# Fitting a minibinder to a plant fibronectin type III domain

The starting design is a 92-residue minibinder that lays a row of strands against its target, the fibronectin type III domain-containing region of a subtilisin-like protease from the fabids.

Target sequence: MLCSMNNTHFSIVPQHIEGSPKDLNYPSMAVRVEENRAFTVKFPRTVRNVGLAKSSYKSNITTGSQINVMVEPSILSFKSVDERQSFVVTVAGKGLPANSMVSSTLVWNDGTHSVRSPIVVYTIKPSN

Starting binder: ELDYDKLIVKVVDDDKRIVFELDENSGIWRLEYDDNTYERPKDDVNEDITDDYIIFLFVVEDDGEEVVVILFVFLDDDGRAVALYIKLILLD

A model of the two together, with the target as the first chain:
Amino acid sequence: MLCSMNNTHFSIVPQHIEGSPKDLNYPSMAVRVEENRAFTVKFPRTVRNVGLAKSSYKSNITTGSQINVMVEPSILSFKSVDERQSFVVTVAGKGLPANSMVSSTLVWNDGTHSVRSPIVVYTIKPSN
Amino acid sequence: ELDYDKLIVKVVDDDKRIVFELDENSGIWRLEYDDNTYERPKDDVNEDITDDYIIFLFVVEDDGEEVVVILFVFLDDDGRAVALYIKLILLD
Repeated sequence: MLCSMNNTHFSIVPQHIEGSPKDLNYPSMAVRVEENRAFTVKFPRTVRNVGLAKSSYKSNITTGSQINVMVEPSILSFKSVDERQSFVVTVAGKGLPANSMVSSTLVWNDGTHSVRSPIVVYTIKPSN
Repeated sequence: ELDYDKLIVKVVDDDKRIVFELDENSGIWRLEYDDNTYERPKDDVNEDITDDYIIFLFVVEDDGEEVVVILFVFLDDDGRAVALYIKLILLD
């Protein structure tokens, strides 16, 4: 699988960015939030099927109690190789302490293969 | 089982090499990336460990600006590092 790493059947479809598409091999999500403040952040993503032509991937989210992660749609279905599909991940929480990081994992699974995307939310005190 | 004290991960990127290793004696993480070297005490590096990856997060100074470094170390079924991905995020 030319565009797959870690047993994935997707590659991230690059948005308009400078650089090589290979630099987006892992569909990770990261966001800085304000300390001790409720947040809601959305990550729109478009992926391209580089696996089996007819395929269906179900989402599974593993997260701790500090954040809530949702994905819509929860199932991605493809009819052909190279078909593109889009989803939105929503990450919300009540607030994190200063200088902290929490993570979650979004997994797309077709029964035999998994695409894993880490999700990172962090707080950093900025220097003034 | 991953041995942090000996974690040296090299990323396959045609133009870039990443080395991230802990000096056991000093307790200092060293990052070598794109002809730069950054050092942070172990206590300044946040980490989150799962079966599939380790995430490191810390702040470095680059040319007068603070930059958040996020390293994703991807693990195989034996717990060995097989890939590293780096995100650099400028603090404003």

In the middle of the interface, the binder's I55, L57, I70 and F72 cover a largely hydrophobic surface formed by the target's M101, P118, V120 and Y122. To one side, the binder's D48, D52 and Y53 make polar contacts with target S103, R116 and T105, respectively. The binder's last strand runs past target A30 toward R32.

All structures here are generated by a model, and all effects on binding are predicted from them rather than measured. At each step, a script mutates the incumbent, the best design so far. Mutations arrive in groups, so none can take sole credit or blame.

## Step 1: E66I, K87E, D92E

The binder's K87 rests against target A30, while E66 grazes target P126 and S127, and D92 grazes target R32. The variant scores far below the starting design. It has no reliable pose, so any explanation is tentative, but reversing the charge at 87 and removing it at 66 may unsettle the interface's edges.

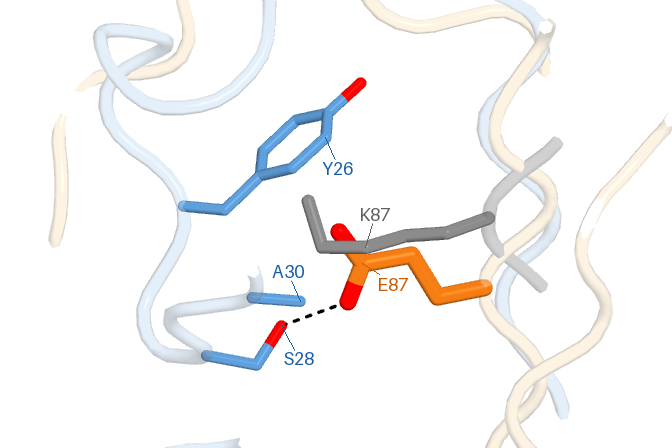
K87E near target Y26, S28 and A30, with the old side chain in gray, the new one in orange and the target's residues in blue. Only one of the repeated predictions is pictured each time, with dashes for its possible hydrogen bonds; the text goes by what most predictions agree on, which may be fewer bonds.

## Step 2: D52E, L57Y, F72I

D52 forms a salt bridge with target R116. In the center, L57 lies on target M101 and Y122, and F72 on target S28, P118 and V120. The change is computed to be strongly unfavorable, with no dependable pose. Enlarging one central side chain while shrinking another could spoil the fit.

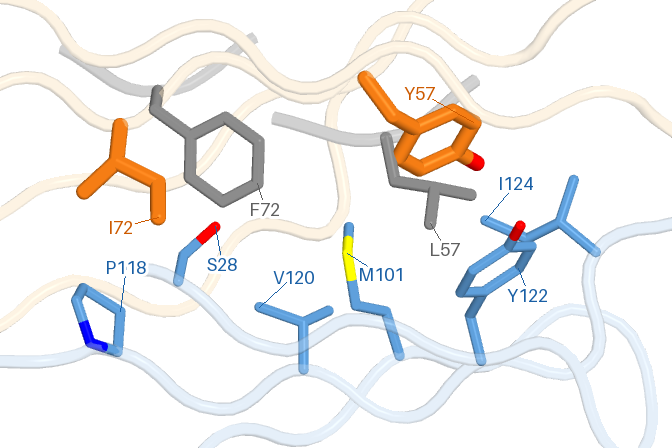
L57Y and F72I beside target M101, P118, V120 and Y122.

## Step 3: D48V, L57I, L91D

D48 hydrogen-bonds to target S103, L57 covers target M101 and Y122, and L91 leans on target R32. This combination scores well below the incumbent, and its placement is uncertain. Valine cannot keep the side-chain hydrogen bond, and even isoleucine may fit differently from leucine because it branches closer to the backbone.

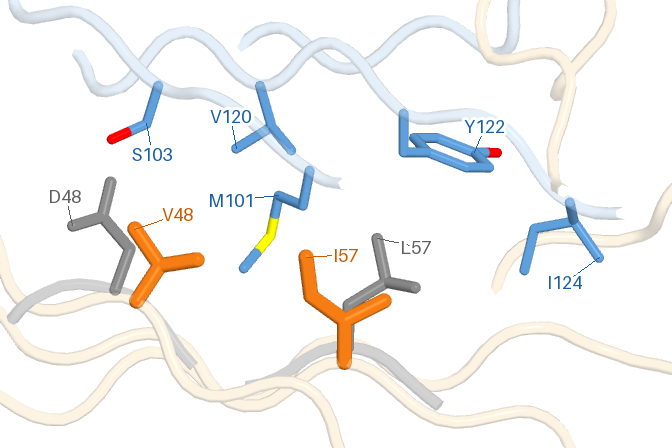
An overlay showing D48V and L57I near target M101, S103 and Y122.

## Step 4: L57K, F74K, K87Q

Lysines replace L57, over target M101 and Y122, and F74, over target Y26 and P118. Glutamine replaces K87 beside target A30. The result is computed to be highly unfavorable, and the model finds no convincing arrangement. Burying charges against these largely nonpolar partners would plausibly be costly.

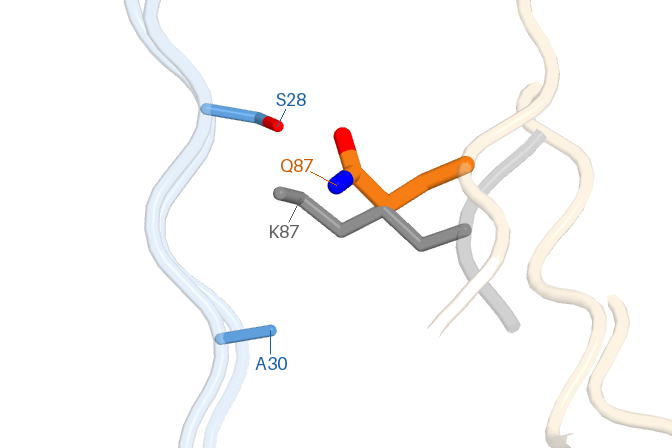
K87Q in an overlay with target S28 and A30.

## Step 5: N46L, Y53T, F74W

N46 touches target M101, and F74 touches target Y26 and P118. Y53 lies against target T105 and P118, hydrogen-bonding to T105 and the backbone of S104. The variant falls far below the incumbent, without a trustworthy pose. Threonine probably cannot span the distance tyrosine does, and tryptophan may crowd its neighbors.

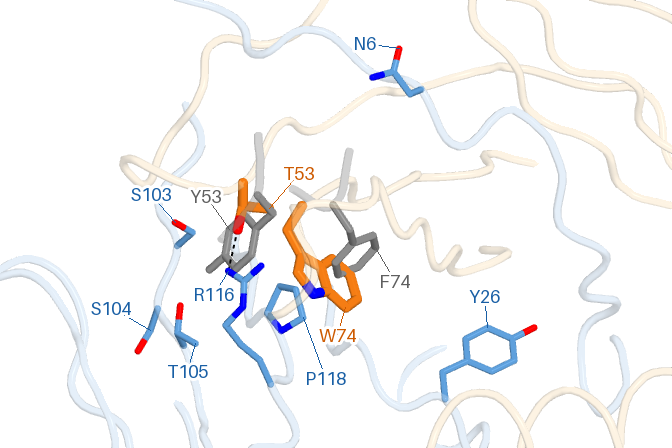
Y53T and F74W among target Y26, S104, T105 and P118.

## Step 6: D48V, E66F, K87R

This step alters D48, the partner of target S103, along with E66 near target P126 and S127 and K87 on target A30. It is computed to be very unfavorable, leaving the pose unresolved. Arginine preserves the charge at 87, but the other mutations swap acids for hydrophobic groups near target serines, a possible mismatch.

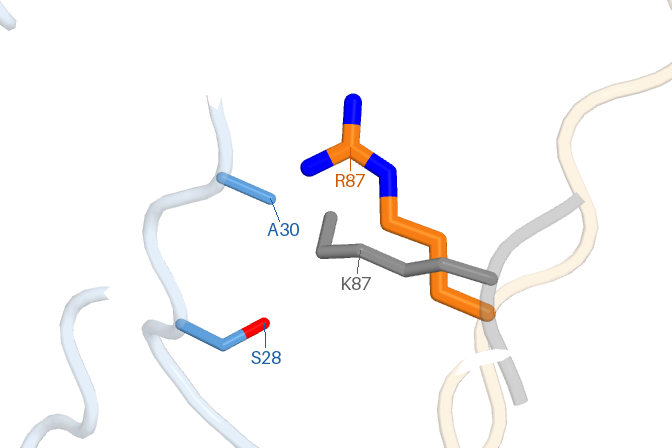
An overlay of K87R beside target S28 and A30.

## Step 7: Y53F, I70M, I89W

Y53 offers its hydroxyl to target S104 and T105, while I70 and I89 both sit against target Y122. Together the mutations score much lower than the incumbent. No clear pose emerges, though the missing hydroxyl and extra bulk around the target's tyrosine are both candidate causes.

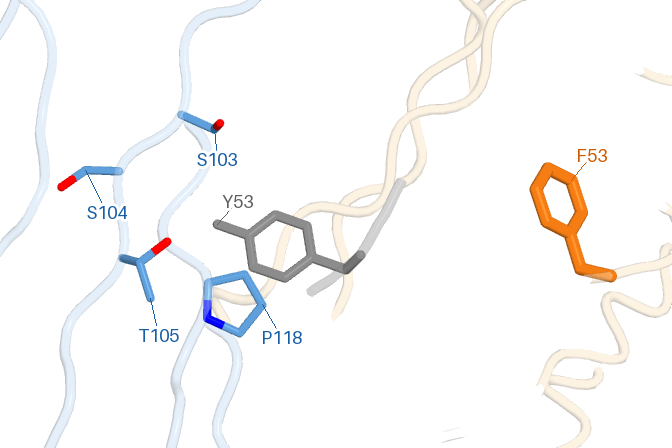
Y53F overlaid near target S104, T105 and P118.

## Step 8: E47F, L57E, E66Q

E47 only brushes target M101, and E66 brushes target P126 and S127. L57 sits firmly on target M101 and Y122. The set is computed to be markedly unfavorable, with no credible placement. Glutamate at 57 is the main suspect, since it would put a charge in the hydrophobic center.

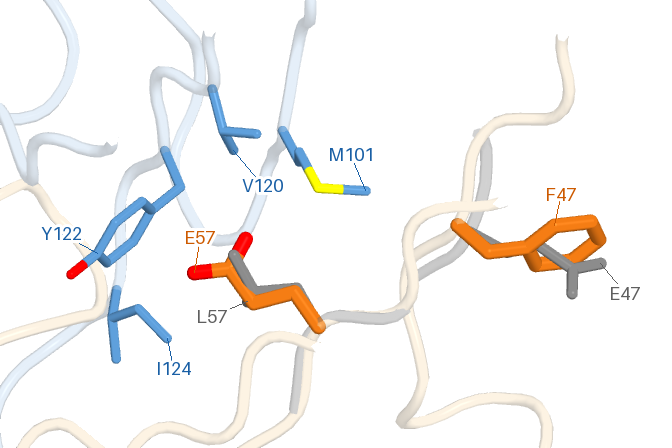
L57E and E47F in an overlay with target M101, V120 and Y122.

## Step 9: V59A, F74L, I89L

V59 contacts target I124, F74 contacts target Y26 and P118, and I89 contacts target Y122. Although all three stay hydrophobic, the design scores far below the incumbent and has no dependable pose. Smaller side chains at 59 and 74 may leave too little reach toward the target.

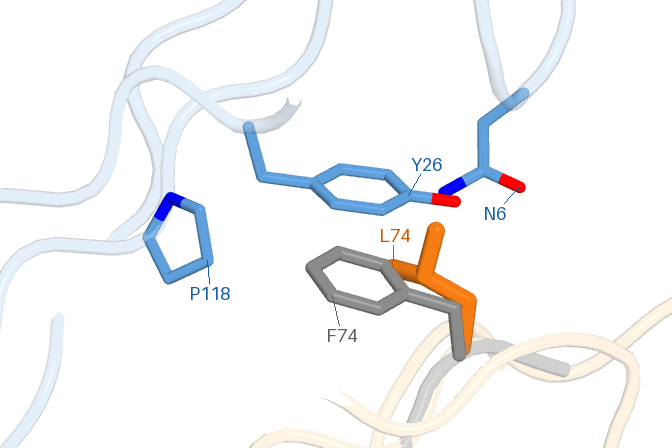
An overlay of F74L near target N6, Y26 and P118.

## Step 10: I8E, N46Q, F74Y

I8 has no lasting contact with the target, N46 rests on target M101, and F74 meets target Y26 and P118. The combination is computed to be favorable and becomes the incumbent.

The binder shifts. Q46 lies along target N99, S100 and M101, hydrogen-bonding to N99 and to the backbone of S100, M101 and T123. Glutamine's extra methylene probably brings its amide within reach of these groups. Y74 only skims target R116 and P118, E8 makes no steady contact, and binder V68 loses its contact with target I124.

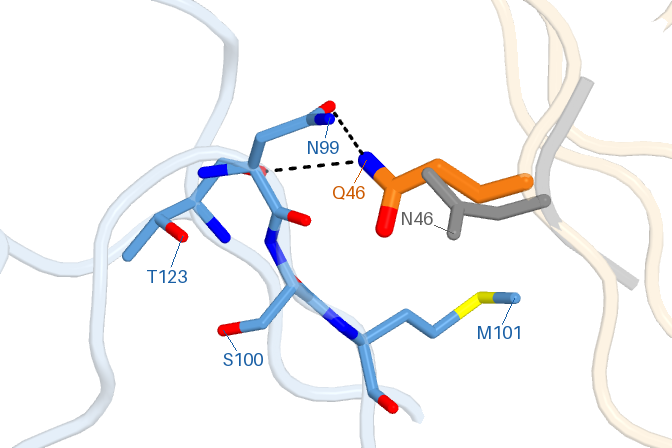
N46Q beside target N99, S100, M101 and T123.

## Step 11: Q46V, L57S, I89W

Q46 holds its new hydrogen bonds around target S100, L57 covers target M101 and Y122, and I89 now just grazes Y122. The variant scores far below the incumbent, and the model cannot place it reliably. Valine has no amide to maintain that network, and serine would likely leave a gap in the center.

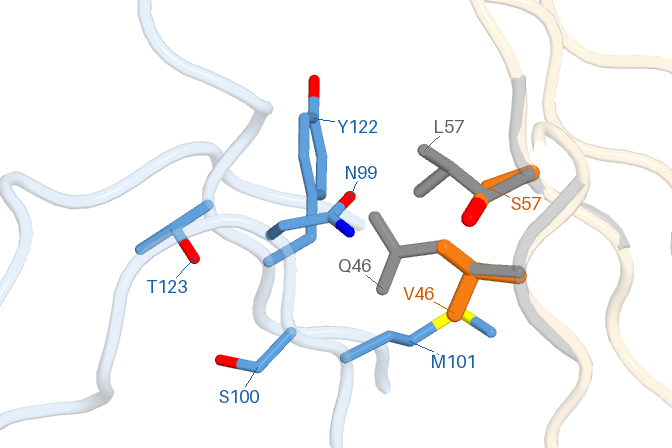
Q46V and L57S overlaid near target N99, S100, M101 and Y122.

## Step 12: T50V, D52P, A83V

T50 lightly touches target S103, D52 lies against target R116, and A83 has no steady target partner. These mutations are computed to be unfavorable.

The binder takes a different pose, with V50 against target S103 and S104, P52 against R116, and V83 still without a partner. Proline removes a negative charge beside the target's arginine and constrains the binder's loop, which may outweigh the added packing.

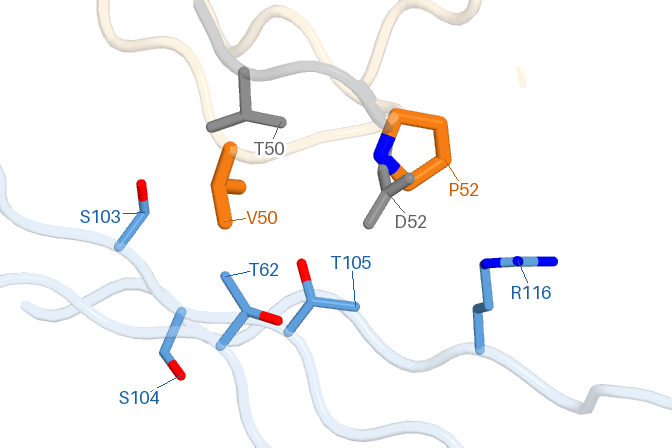
T50V and D52P near target S103, S104 and R116.

## Step 13: R80D, A81P, I89Q

Loop residues R80 and A81 make no consistent target contact, and I89 is at the fringe of target Y122. The new design scores above the incumbent and replaces it.

In a different pose, Q89 lies against target A30 and hydrogen-bonds to its backbone and to Y122. An amide seems to suit this edge, where the target's backbone and tyrosine hydroxyl are accessible. P81 meets target H9, while D80 has no steady contact.

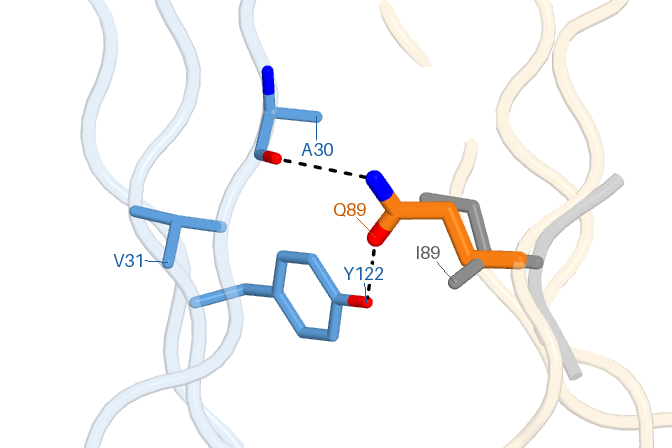
An overlay of I89Q with target A30, V31 and Y122.

## Step 14: E47F, F56M, K87W

E47 grazes target M101, and F56 now rests on target F10. K87 lies against target S28 and A30, hydrogen-bonding to the backbone of S28. The change is computed to be strongly unfavorable.

The pose shifts, and W87 contacts target Y26, A30 and Y122. Binder I70 and Y85 gain contacts with target Y122 and P27, respectively. However, the hydrogen bond to S28 disappears, Q89 loses target A30, and I18 loses target P14. M56 has no steady partner, and F47 still only grazes M101. Tryptophan's packing may come at the expense of better-matched polar contacts.

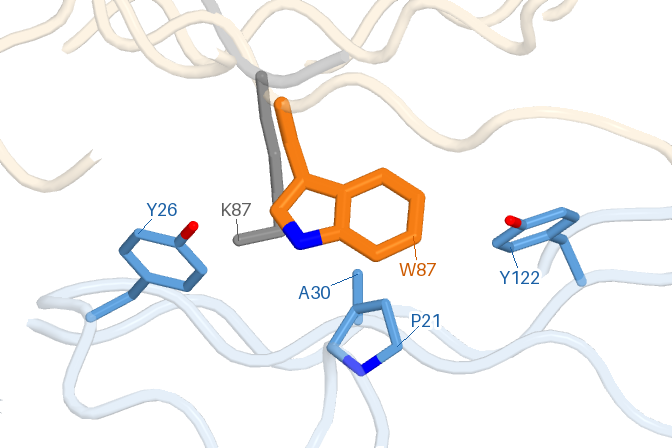
K87W in an overlay with target Y26, A30 and Y122.

## Step 15: V12Y, I18F, I55F

Aromatic rings replace V12, which brushes target H16, I18, which rests on target P14, and I55, which covers target M101 and V120. The design lands far below the incumbent, with no convincing pose. The space at 55 may be too tight for phenylalanine.

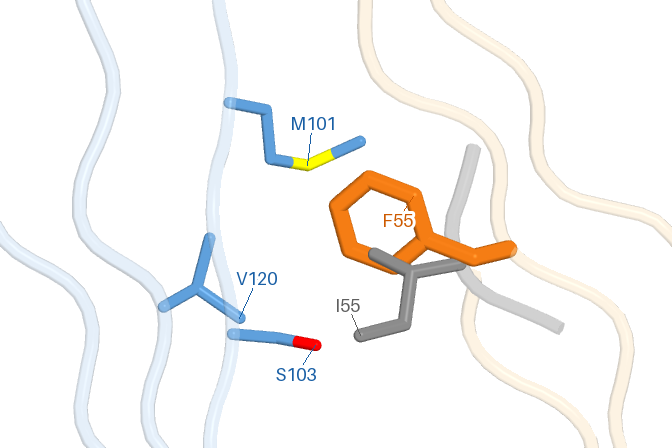
I55F overlaid beside target M101, S103 and V120.

## Step 16: E8T, V11I, D44R

E8 has no regular target partner, V11 grazes target H16, and D44 forms a salt bridge with target K125. This set is computed to be very unfavorable, and its pose is uncertain. Arginine at 44 could turn attraction to the target's lysine into repulsion.

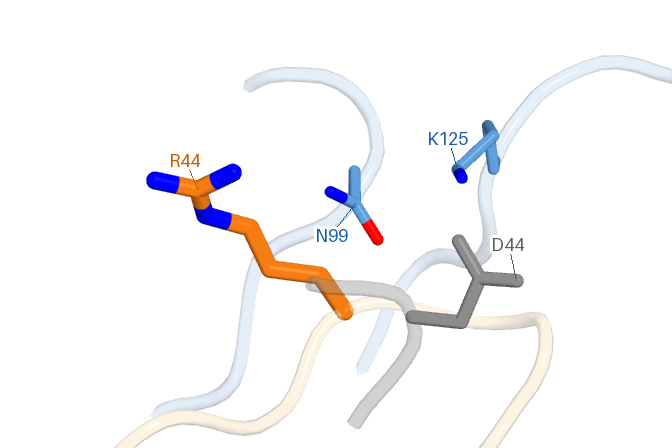
An overlay of D44R near target N99 and K125.

## Step 17: V9A, K10A, D52N

The binder's V9 makes no steady target contact, K10 just reaches target D23, and D52 pairs with target R116. The variant scores well below the incumbent and lacks a reliable pose. Neutral asparagine cannot form the salt bridge, and the alanines might weaken the binder's first strand.

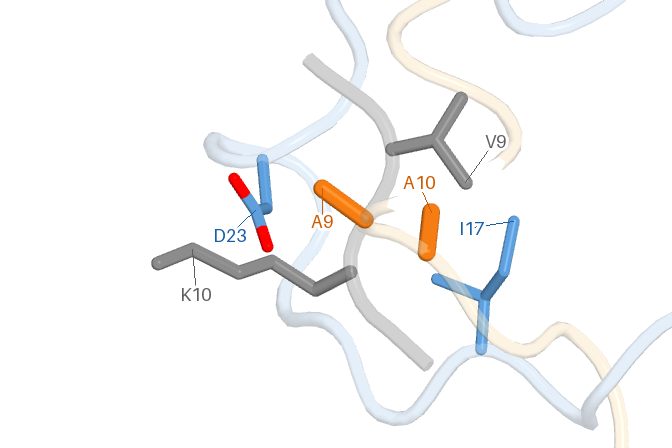
K10A and V9A in an overlay with target I17 and D23.

## Step 18: E21F, F72R, L84F

E21 touches target N7, L84 touches target F10, and F72 covers target S28, P118 and V120. The mutations are computed to be highly unfavorable, with no trustworthy placement. Arginine is probably a poor substitute for a ring that sits on proline and valine.

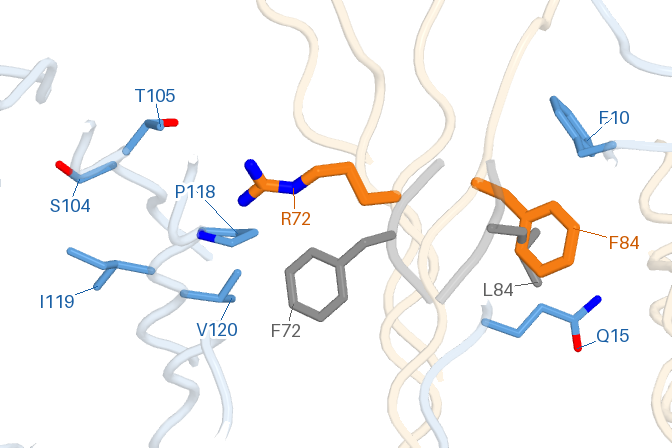
F72R and L84F near target F10, P118 and V120.

## Step 19: K10E, V12R, V59K

All three binder residues make only glancing contact: K10 with target D23, V12 with target H16, and V59 with target I124. The variant scores above the incumbent and is carried forward.

The pose shifts, and E10 hydrogen-bonds to target S28, while R12 has no steady partner. K59 lies along target I124 and hydrogen-bonds to S127 and the backbone of K125. Lysine seems well suited here, offering a long nonpolar stem and a polar tip.

Elsewhere, binder E66 engages target P126 and S127, and the backbone of D52 bonds to target R116. These gains appear to offset the loss of the binder's I18 contact with target P14, its D44 bridge to K125, and its Q46 hydrogen bond to N99.

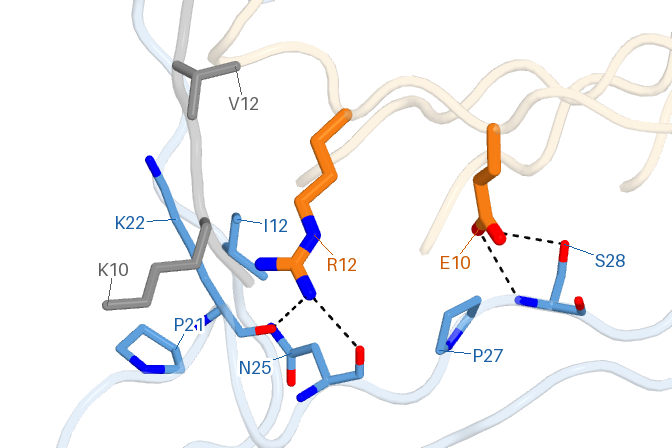
An overlay of V12R and K10E near target P21, K22, P27 and S28.

## The resulting design

The best design overall comes from step 19 and carries I8E, K10E, V12R, N46Q, V59K, F74Y, R80D, A81P and I89Q. It scores far above the starting design, and its interface is predicted with confidence.

Final binder: ELDYDKLEVEVRDDDKRIVFELDENSGIWRLEYDDNTYERPKDDVQEDITDDYIIFLFKVEDDGEEVVVILFVYLDDDGDPVALYIKLQLLD

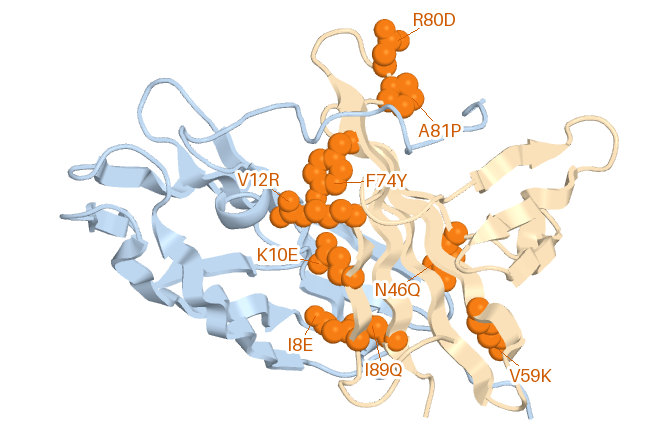
The whole final complex, with the target in pale blue, the binder in pale orange and the side chains that differ from the start as orange spheres.

## What this target wants

The predictions favor a hydrophobic center over the target's M101, P118, V120 and Y122, supplied by the binder's I55, L57, V68, I70 and F72. Aromatic side chains at binder positions 53 and 74 extend the cover over target P118, and L91 meets target R32, I124 and P126.

Around that center, they favor polar side chains long enough to reach the target's backbone. The binder's Q46 bonds to target S100 and M101, K59 to K125, K87 to S28, and Q89 to A30. Acids suit other parts of the rim, with binder D52 paired with target R116, and E10, D48 and E66 bonded to target S28, S103 and S127, respectively.

The modelled results argue against putting charges in the center, resizing its side chains, or trading rim hydrogen bonds for hydrophobic bulk. Every variant that replaces binder D48, D52, Y53, L57, E66, F72 or K87 scores below its incumbent, though always alongside other mutations. The favored pattern keeps the center intact and adds polar contacts at its edges.